User: The target is a bacterial archease, with this sequence: MYRFLEHTADFKIQVIADSLEDLFKESVLALNEFLNPTLGGKTKEEEITLTSENLELLYIDFLSQILTKVYIEKMIFEAVDIKLDLEKNFLTAKLKGIEFKKITKDIKAVTYHQIKIENINGKYLGEFIIDV

The starting antibody Fv, numbered sequentially along each chain, is: VH: QVQLQQSDAELVKPGASVKISCKASGYTFTALQSHWVKQKPEQGLEWIGYIDPDDGETKYNEKFKGKATLTADKSSSTAYMQLNSLTSEDSAVYFCKMGGQVYWGQGTTLTVSS VL: DIVMTQSQKFMSTSLGNRVSVTCKASQNVAFYLAWFQQKPGQSPKTLIYSTSHRLSGVPDRFTGSGSGTDFTLTINNVQSEDLAEYFCQQRYSYPLTFGGGTKLEIK

Co-folded model of the target and the binder:
Amino acid sequence: MYRFLEHTADFKIQVIADSLEDLFKESVLALNEFLNPTLGGKTKEEEITLTSENLELLYIDFLSQILTKVYIEKMIFEAVDIKLDLEKNFLTAKLKGIEFKKITKDIKAVTYHQIKIENINGKYLGEFIIDV
Amino acid sequence: QVQLQQSDAELVKPGASVKISCKASGYTFTALQSHWVKQKPEQGLEWIGYIDPDDGETKYNEKFKGKATLTADKSSSTAYMQLNSLTSEDSAVYFCKMGGQVYWGQGTTLTVSS
Amino acid sequence: DIVMTQSQKFMSTSLGNRVSVTCKASQNVAFYLAWFQQKPGQSPKTLIYSTSHRLSGVPDRFTGSGSGTDFTLTINNVQSEDLAEYFCQQRYSYPLTFGGGTKLEIK
């Protein structure tokens, strides 16, 4: 489950999930919901790997890479499988993509400002800011 | 704590118009499109259209063009759907939903009766 | 418009059983298929998006599968609270369209 919260000139996105893997997947869903694409065209499957200095940086690096792929490839992606190795801060993600005809809203960046991942009562809360 | 609170049930006569409201709380109203869905017991669910409260962009199911008019008020975080020239075919439960997949209002029952 | 067909209007089962609800699209919708649960007197609730991705808070006994035109919602170990109507929806192209629904009854 995710929701959008008030922030000054940008949007803060909060996601609450049952696992870290679901946190990452549902955060991608939130980005896609914001973009509001009109789909159509070819599909593809793809695997990506990432490493970062810590979990919160891994989270933003992942979302930033997804956003970059959206604009470079003109595709919307879903993360269908995520494997996290928290000891190595390492992620493998299986993506499914589809070409889009247009998006009605735009995201310039996923920022590192005020990123947060917390474990609250067995659930994970993630927060990040998108620059629009 | 996302909540979509819809206006109360309506009983109206054929030929009238009605305006159903959907007040959003717990999220930034302008972040996502507000969608509307019609449900009749024997005919299932039909997507009516959406409005983007940020810029006023709308998209309608062709079936509901001329029947439904979608508007939004940023200052009150409220989406509206006006239904015109009501007939018994418009009797249904109407839902608002935020975004495409996650948050639904409680529904507003419309009864058009002579 | 893309027509979504749920050929099973009613299904009846016993607690603990496995049931499969099917949904067929009139044309290729890739993986952009969602499943909703509507309990009596309630609003729909999203269970699964993108064919197989279960939303957080949804029990793992709910799984989705399929691609293209043929999709399945599987409920393992059916519980009494699963008494509901289940709808598919394609989100591939406008107008967004729903299947006709499948009512699950628990004996």

Expert: All structures and outcomes here come from computation, not from experimental measurement.

User: How does VL S50R/Y92F change affinity for the target?

Expert: It is predicted to lower it sharply. In the starting design, VL S50 hydrogen-bonds to target E78, and VL Y92 rests against target L39 and I98. The mutant cannot be placed reliably on the target, so its contacts are unknown. Arginine may be too bulky for the serine's spot, but either substitution could be responsible. The starting design remains the template.

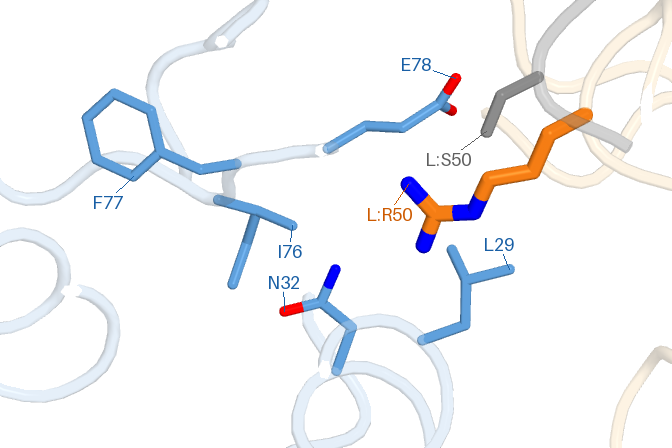
VL S50R near target L29, I76 and E78, with the old side chain gray, the new one orange and target residues blue. Each close-up shows one of several predicted models, with close polar atoms joined by dashes; the discussion ignores those that don't recur across predictions.

User: Will VH G100Y/Q101F let the binder engage the target more strongly?

Expert: Yes, more strongly, by prediction. In CDR-H3, VH Y100 keeps the glycine's backbone hydrogen bond to target E33 and adds packing and a hydrogen bond with target N36. VH F101 touches target L29, as the glutamine does, and gains a backbone bond to E33. The rings plausibly cover more of this helix, and the pair becomes part of the template.

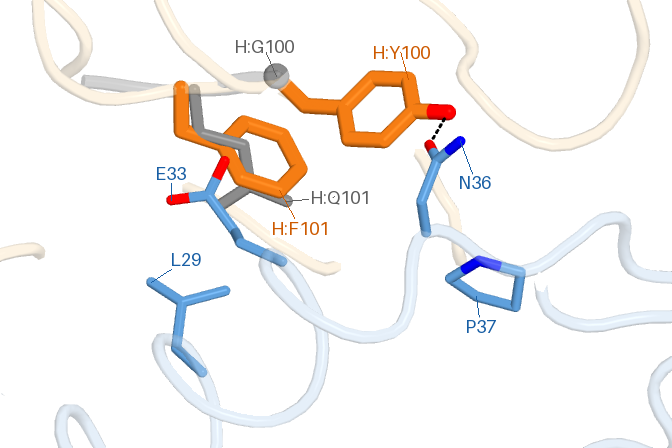
VH G100Y/Q101F beside target L29, E33 and N36.

User: Would the binder bind better or worse after VH D54Y/V102W with VL A30G/S56K?

Expert: Much worse, in the model. VH Y54 trades a salt bridge with target K105 for packing on that lysine and target F11. VL S56 hydrogen-bonds to target E26 and the D18 backbone, whereas the lysine only leans on target I16. The other two positions have little contact either way. The lost polar bonds are the likeliest cost, and the template stays.

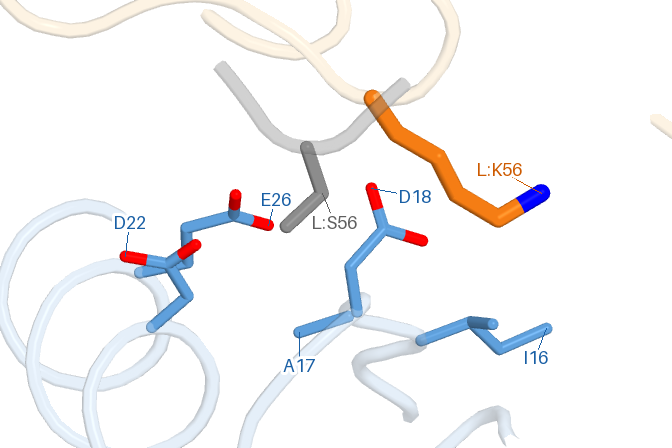
VL S56K among target I16, D18 and E26.

User: Should VH T28A/G99N with VL F31W/Y32V be considered a gain-of-binding variant?

Expert: Yes, it is expected to gain binding. VH N99 hydrogen-bonds to the backbone of target E33, which the glycine only grazes, and VH A28 preserves contact with target F11. At VL 31, tryptophan lies across target T43, K96, G97 and I98, where phenylalanine covers E78 and K96. VL V32 retains target L39 but gives up I98. All four carry forward, though their separate shares are unclear.

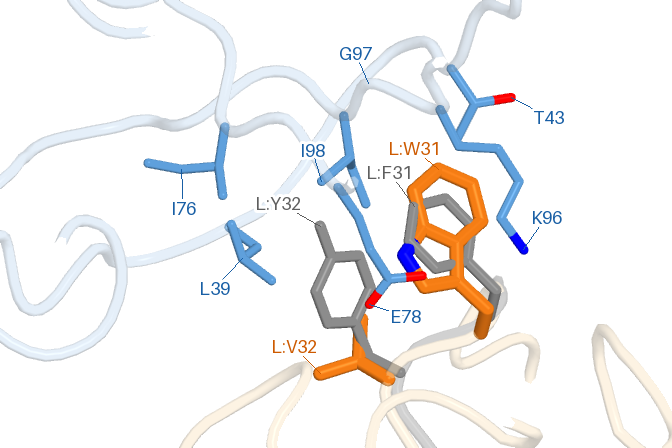
VL F31W/Y32V against target L39, T43, E78, K96 and I98.

User: Is binding worse or better with VH E57R and VL L55Y/S56T/R91Y?

Expert: Worse, as predicted. VL R91 forms a salt bridge with target E33 that neutral tyrosine cannot replace, and VH R57 loses most of the glutamate's contact with target T104. VL T56 still bonds to target E26, but its bond to the target backbone moves from D18 to I16. VL 55 only brushes E26 either way. The missing charge pair may matter, and none of these is kept.

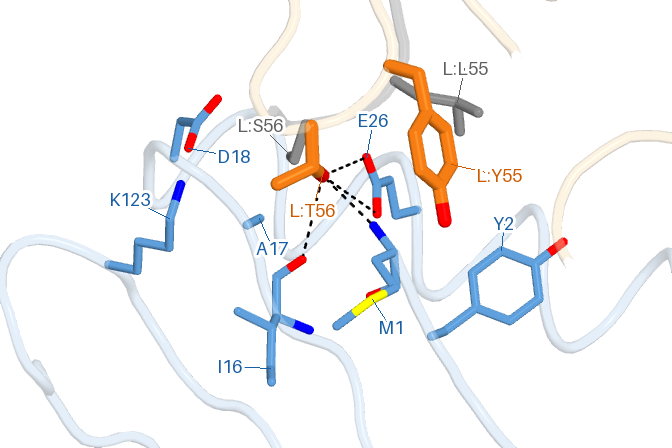
VL L55Y/S56T near target I16, A17, D18 and E26.

User: Is the VH A28I, VL H53R variant worse at binding than the template?

Expert: Yes, it is modelled as worse. VL H53, in CDR-L2, sits against target K25 and V80, and arginine there puts a positive charge close to the lysine. VH I28 touches target F11 just as alanine does, although nearby VH A31 loses target F34. Charge repulsion is the more obvious suspect. The template is unchanged.

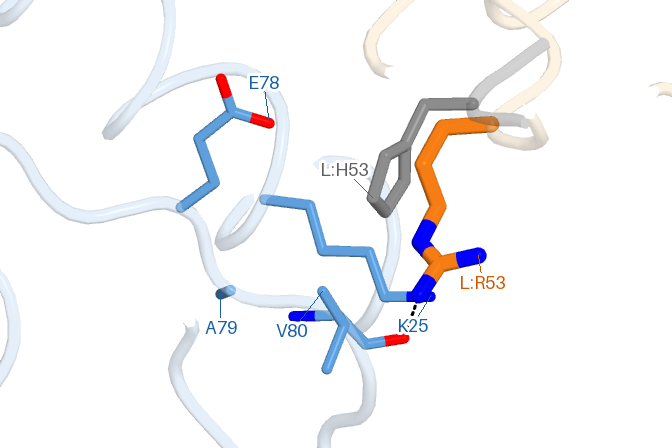
VL H53R near target K25 and V80.

User: How does VH D52R change affinity?

Expert: It probably lowers it, according to the prediction. VH D52, in CDR-H2, forms a salt bridge with target K105. Arginine lies along that lysine and hydrogen-bonds to target T104, but the charge pairing is gone, as is the backbone bond from VH T30 to K105. This lone substitution suggests that the site prefers an acid, and the template keeps aspartate.

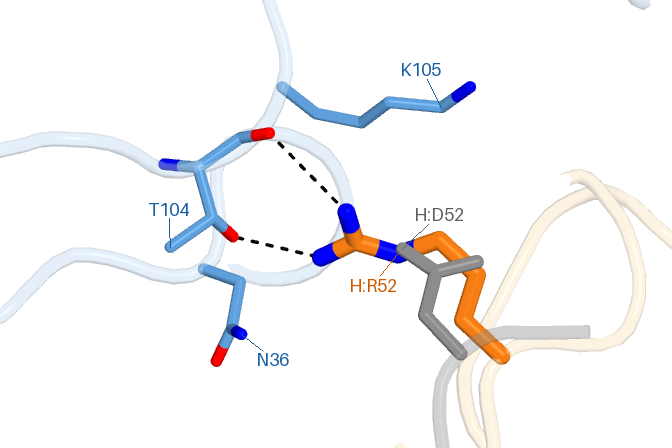
VH D52R beside target T104 and K105.

User: Will VL H53N let the binder engage the target more strongly?

Expert: Yes, stronger binding is predicted. Asparagine exchanges the histidine's packing on target K25 and V80 for a hydrogen bond to the backbone of target A79. Nearby, VL S50 swaps its bond to target E78 for a backbone bond to target K96, while VL S56 gains contact with target D22 and loses one bond to E26. A small neutral amide seems to suit this strand without bringing charge near K25. It joins the template.

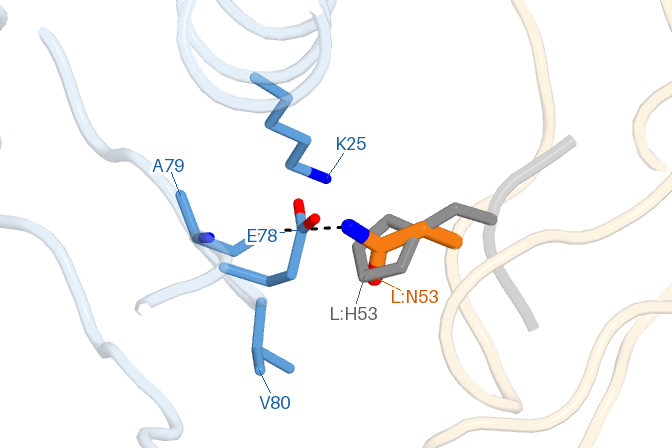
VL H53N near target K25, A79 and V80.

User: Would the binder bind better or worse after VL Y92W?

Expert: Worse, the model suggests. Tryptophan keeps the tyrosine's contact with target I98 and adds target G40. Elsewhere, VL S50 reverts from target K96 to its E78 hydrogen bond, and VL S56 leaves target D22 while regaining a bond to E26. The larger ring may nudge VL out of position, but the contacts give no clear cause. Tyrosine stays.

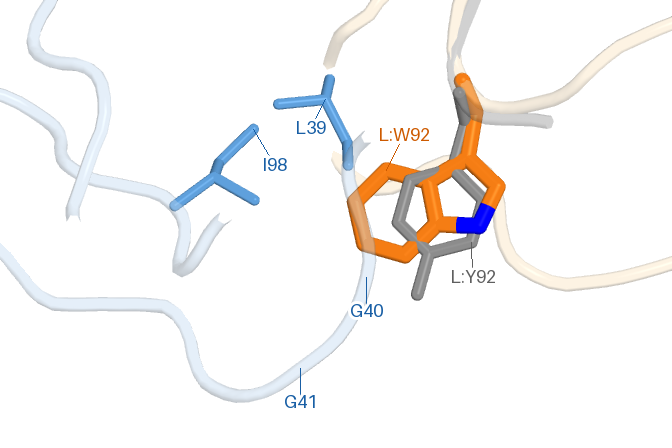
VL Y92W near target G40 and I98.

User: Should VL W31F be considered a gain-of-binding variant?

Expert: No, it is predicted to be neutral. Both rings cover target E78, K96, G97 and I98, although VL S50 loses its backbone bond to K96. Either aromatic appears adequate here, which hints that the earlier four-substitution gain owes more to the other changes. The template retains tryptophan.

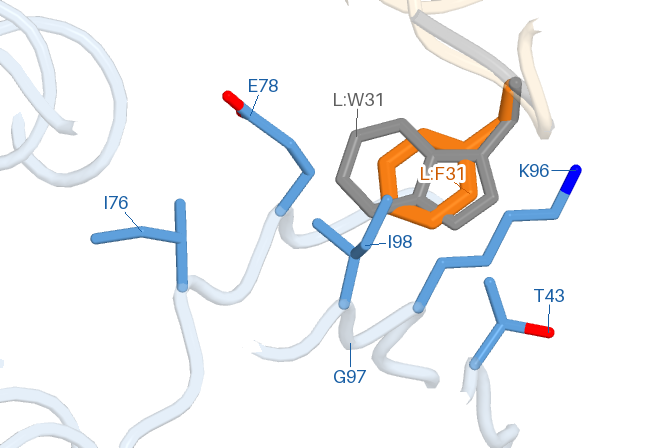
VL W31F against target E78, K96, G97 and I98.

User: Is binding worse or better with VH A31F/Q33E and VL Y49N/R54Q?

Expert: It is expected to be far worse. VH F31 keeps target F11 and F34 and adds a backbone bond to target K105, while VH E33 gains a hydrogen bond to target N36. However, VH Y50 loses its own bond to N36, and VH D54 its salt bridge to K105. VL N49 largely gives up the tyrosine's packing on target L29 and E78, and VL 54 has little contact to lose. The new bonds seem to displace existing ones, and the template stands.

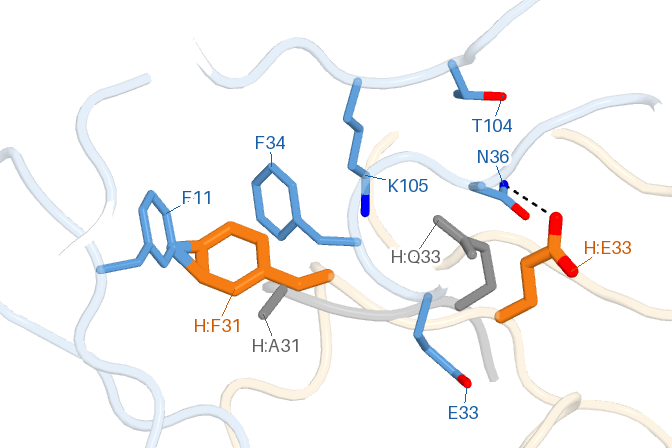
VH A31F/Q33E near target F11, F34, N36 and K105.

User: Is the VH E57Y/Y100R, VL A30F/R91S variant worse at binding than the template?

Expert: Yes, worse in the prediction. VH R100 gains a salt bridge with target E33 but loses the tyrosine's packing on target L29 and E33. VL F30 reaches target T43, while VH 57 and VL 91 make only glancing contact before and after. The new charge pair may not repay the lost aromatic surface, though that effect is not isolated. Nothing carries forward.

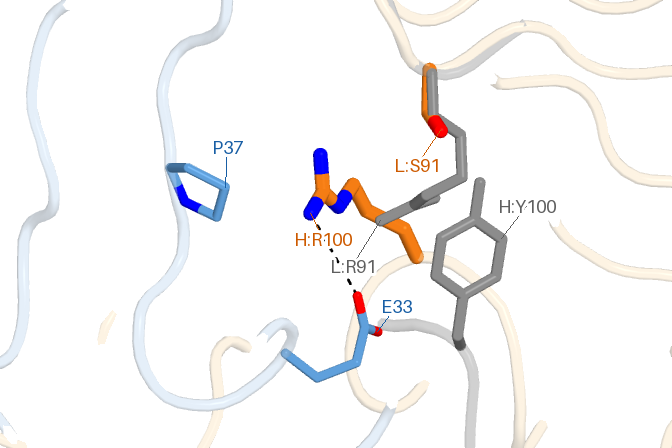
VH Y100R and VL R91S near target E33 and P37, with the old binder overlaid on the new pose.

User: How does VH A31R/D52Y change affinity?

Expert: It is predicted to lower it greatly. VH A31 fits against target F11 and F34, whereas arginine hardly reaches F11. VH Y52 bonds to the backbone of target E33 and F34 but gives up the salt bridge with target K105, which VH D55 takes over. The binder shifts, and VH A28, T30 and Q33 lose their contacts. These larger side chains probably disturb the fit, so the template is retained.

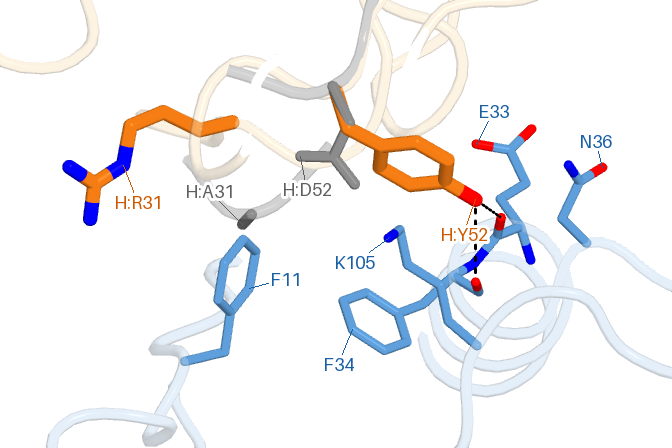
VH A31R/D52Y near target F11, E33, F34 and K105, with the old binder overlaid on the new pose.

User: Will VL L55V let the binder engage the target more strongly?

Expert: No, about as strongly, by prediction. The shorter valine loses most of the leucine's contact with target E26, while VL S56 gains a hydrogen bond to target D22. The two effects may offset each other, and leucine stays.

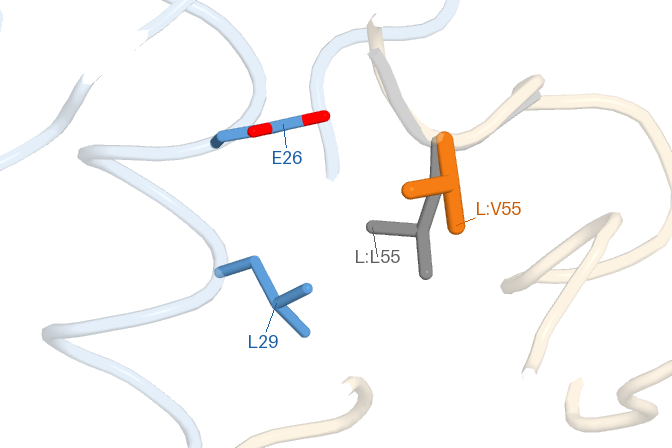
VL L55V near target E26 and L29.

User: Which design is best overall?

Expert: It is the template with VH T28A/G99N/G100Y/Q101F and VL F31W/Y32V/H53N, predicted to bind far better than the start, with a confidently modelled interface.

Its sequence is: VH: QVQLQQSDAELVKPGASVKISCKASGYAFTALQSHWVKQKPEQGLEWIGYIDPDDGETKYNEKFKGKATLTADKSSSTAYMQLNSLTSEDSAVYFCKMNYFVYWGQGTTLTVSS VL: DIVMTQSQKFMSTSLGNRVSVTCKASQNVAWVLAWFQQKPGQSPKTLIYSTSNRLSGVPDRFTGSGSGTDFTLTINNVQSEDLAEYFCQQRYSYPLTFGGGTKLEIK

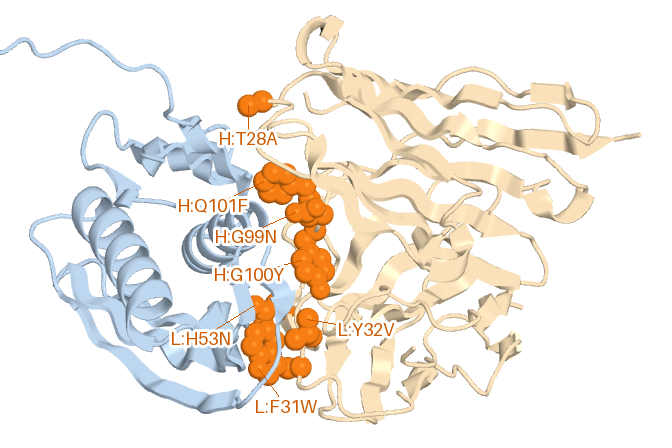
The final complex, with the target pale blue, the binder pale orange and side chains that differ from the start as orange spheres.

User: What does this target want from a binder?

Expert: The predictions favor asparagine at VH 99 and aromatics at VH 100 and 101, covering target L29, A30 and E33 and hydrogen-bonding to E33. They favor aspartates at VH 52 and 54 for target K105, a small VH 31 against target F11 and F34, and VH Y50 bonding to target N36.

In VL, they favor either phenylalanine or tryptophan at 31 over target K96 to I98, tyrosines at 49 and 92, and small neutral polar residues in CDR-L2: S50, N53 for the target A79 backbone, and S56 near target D18 and E26.

They disfavor arginine at VH 52, tryptophan at VL 92 and, less certainly, positive charge facing target K25 or bulk at VH 31, VL 50 and VL 56. Preferences drawn from combined substitutions remain tentative, and a new contact often fails to help when it displaces an existing one.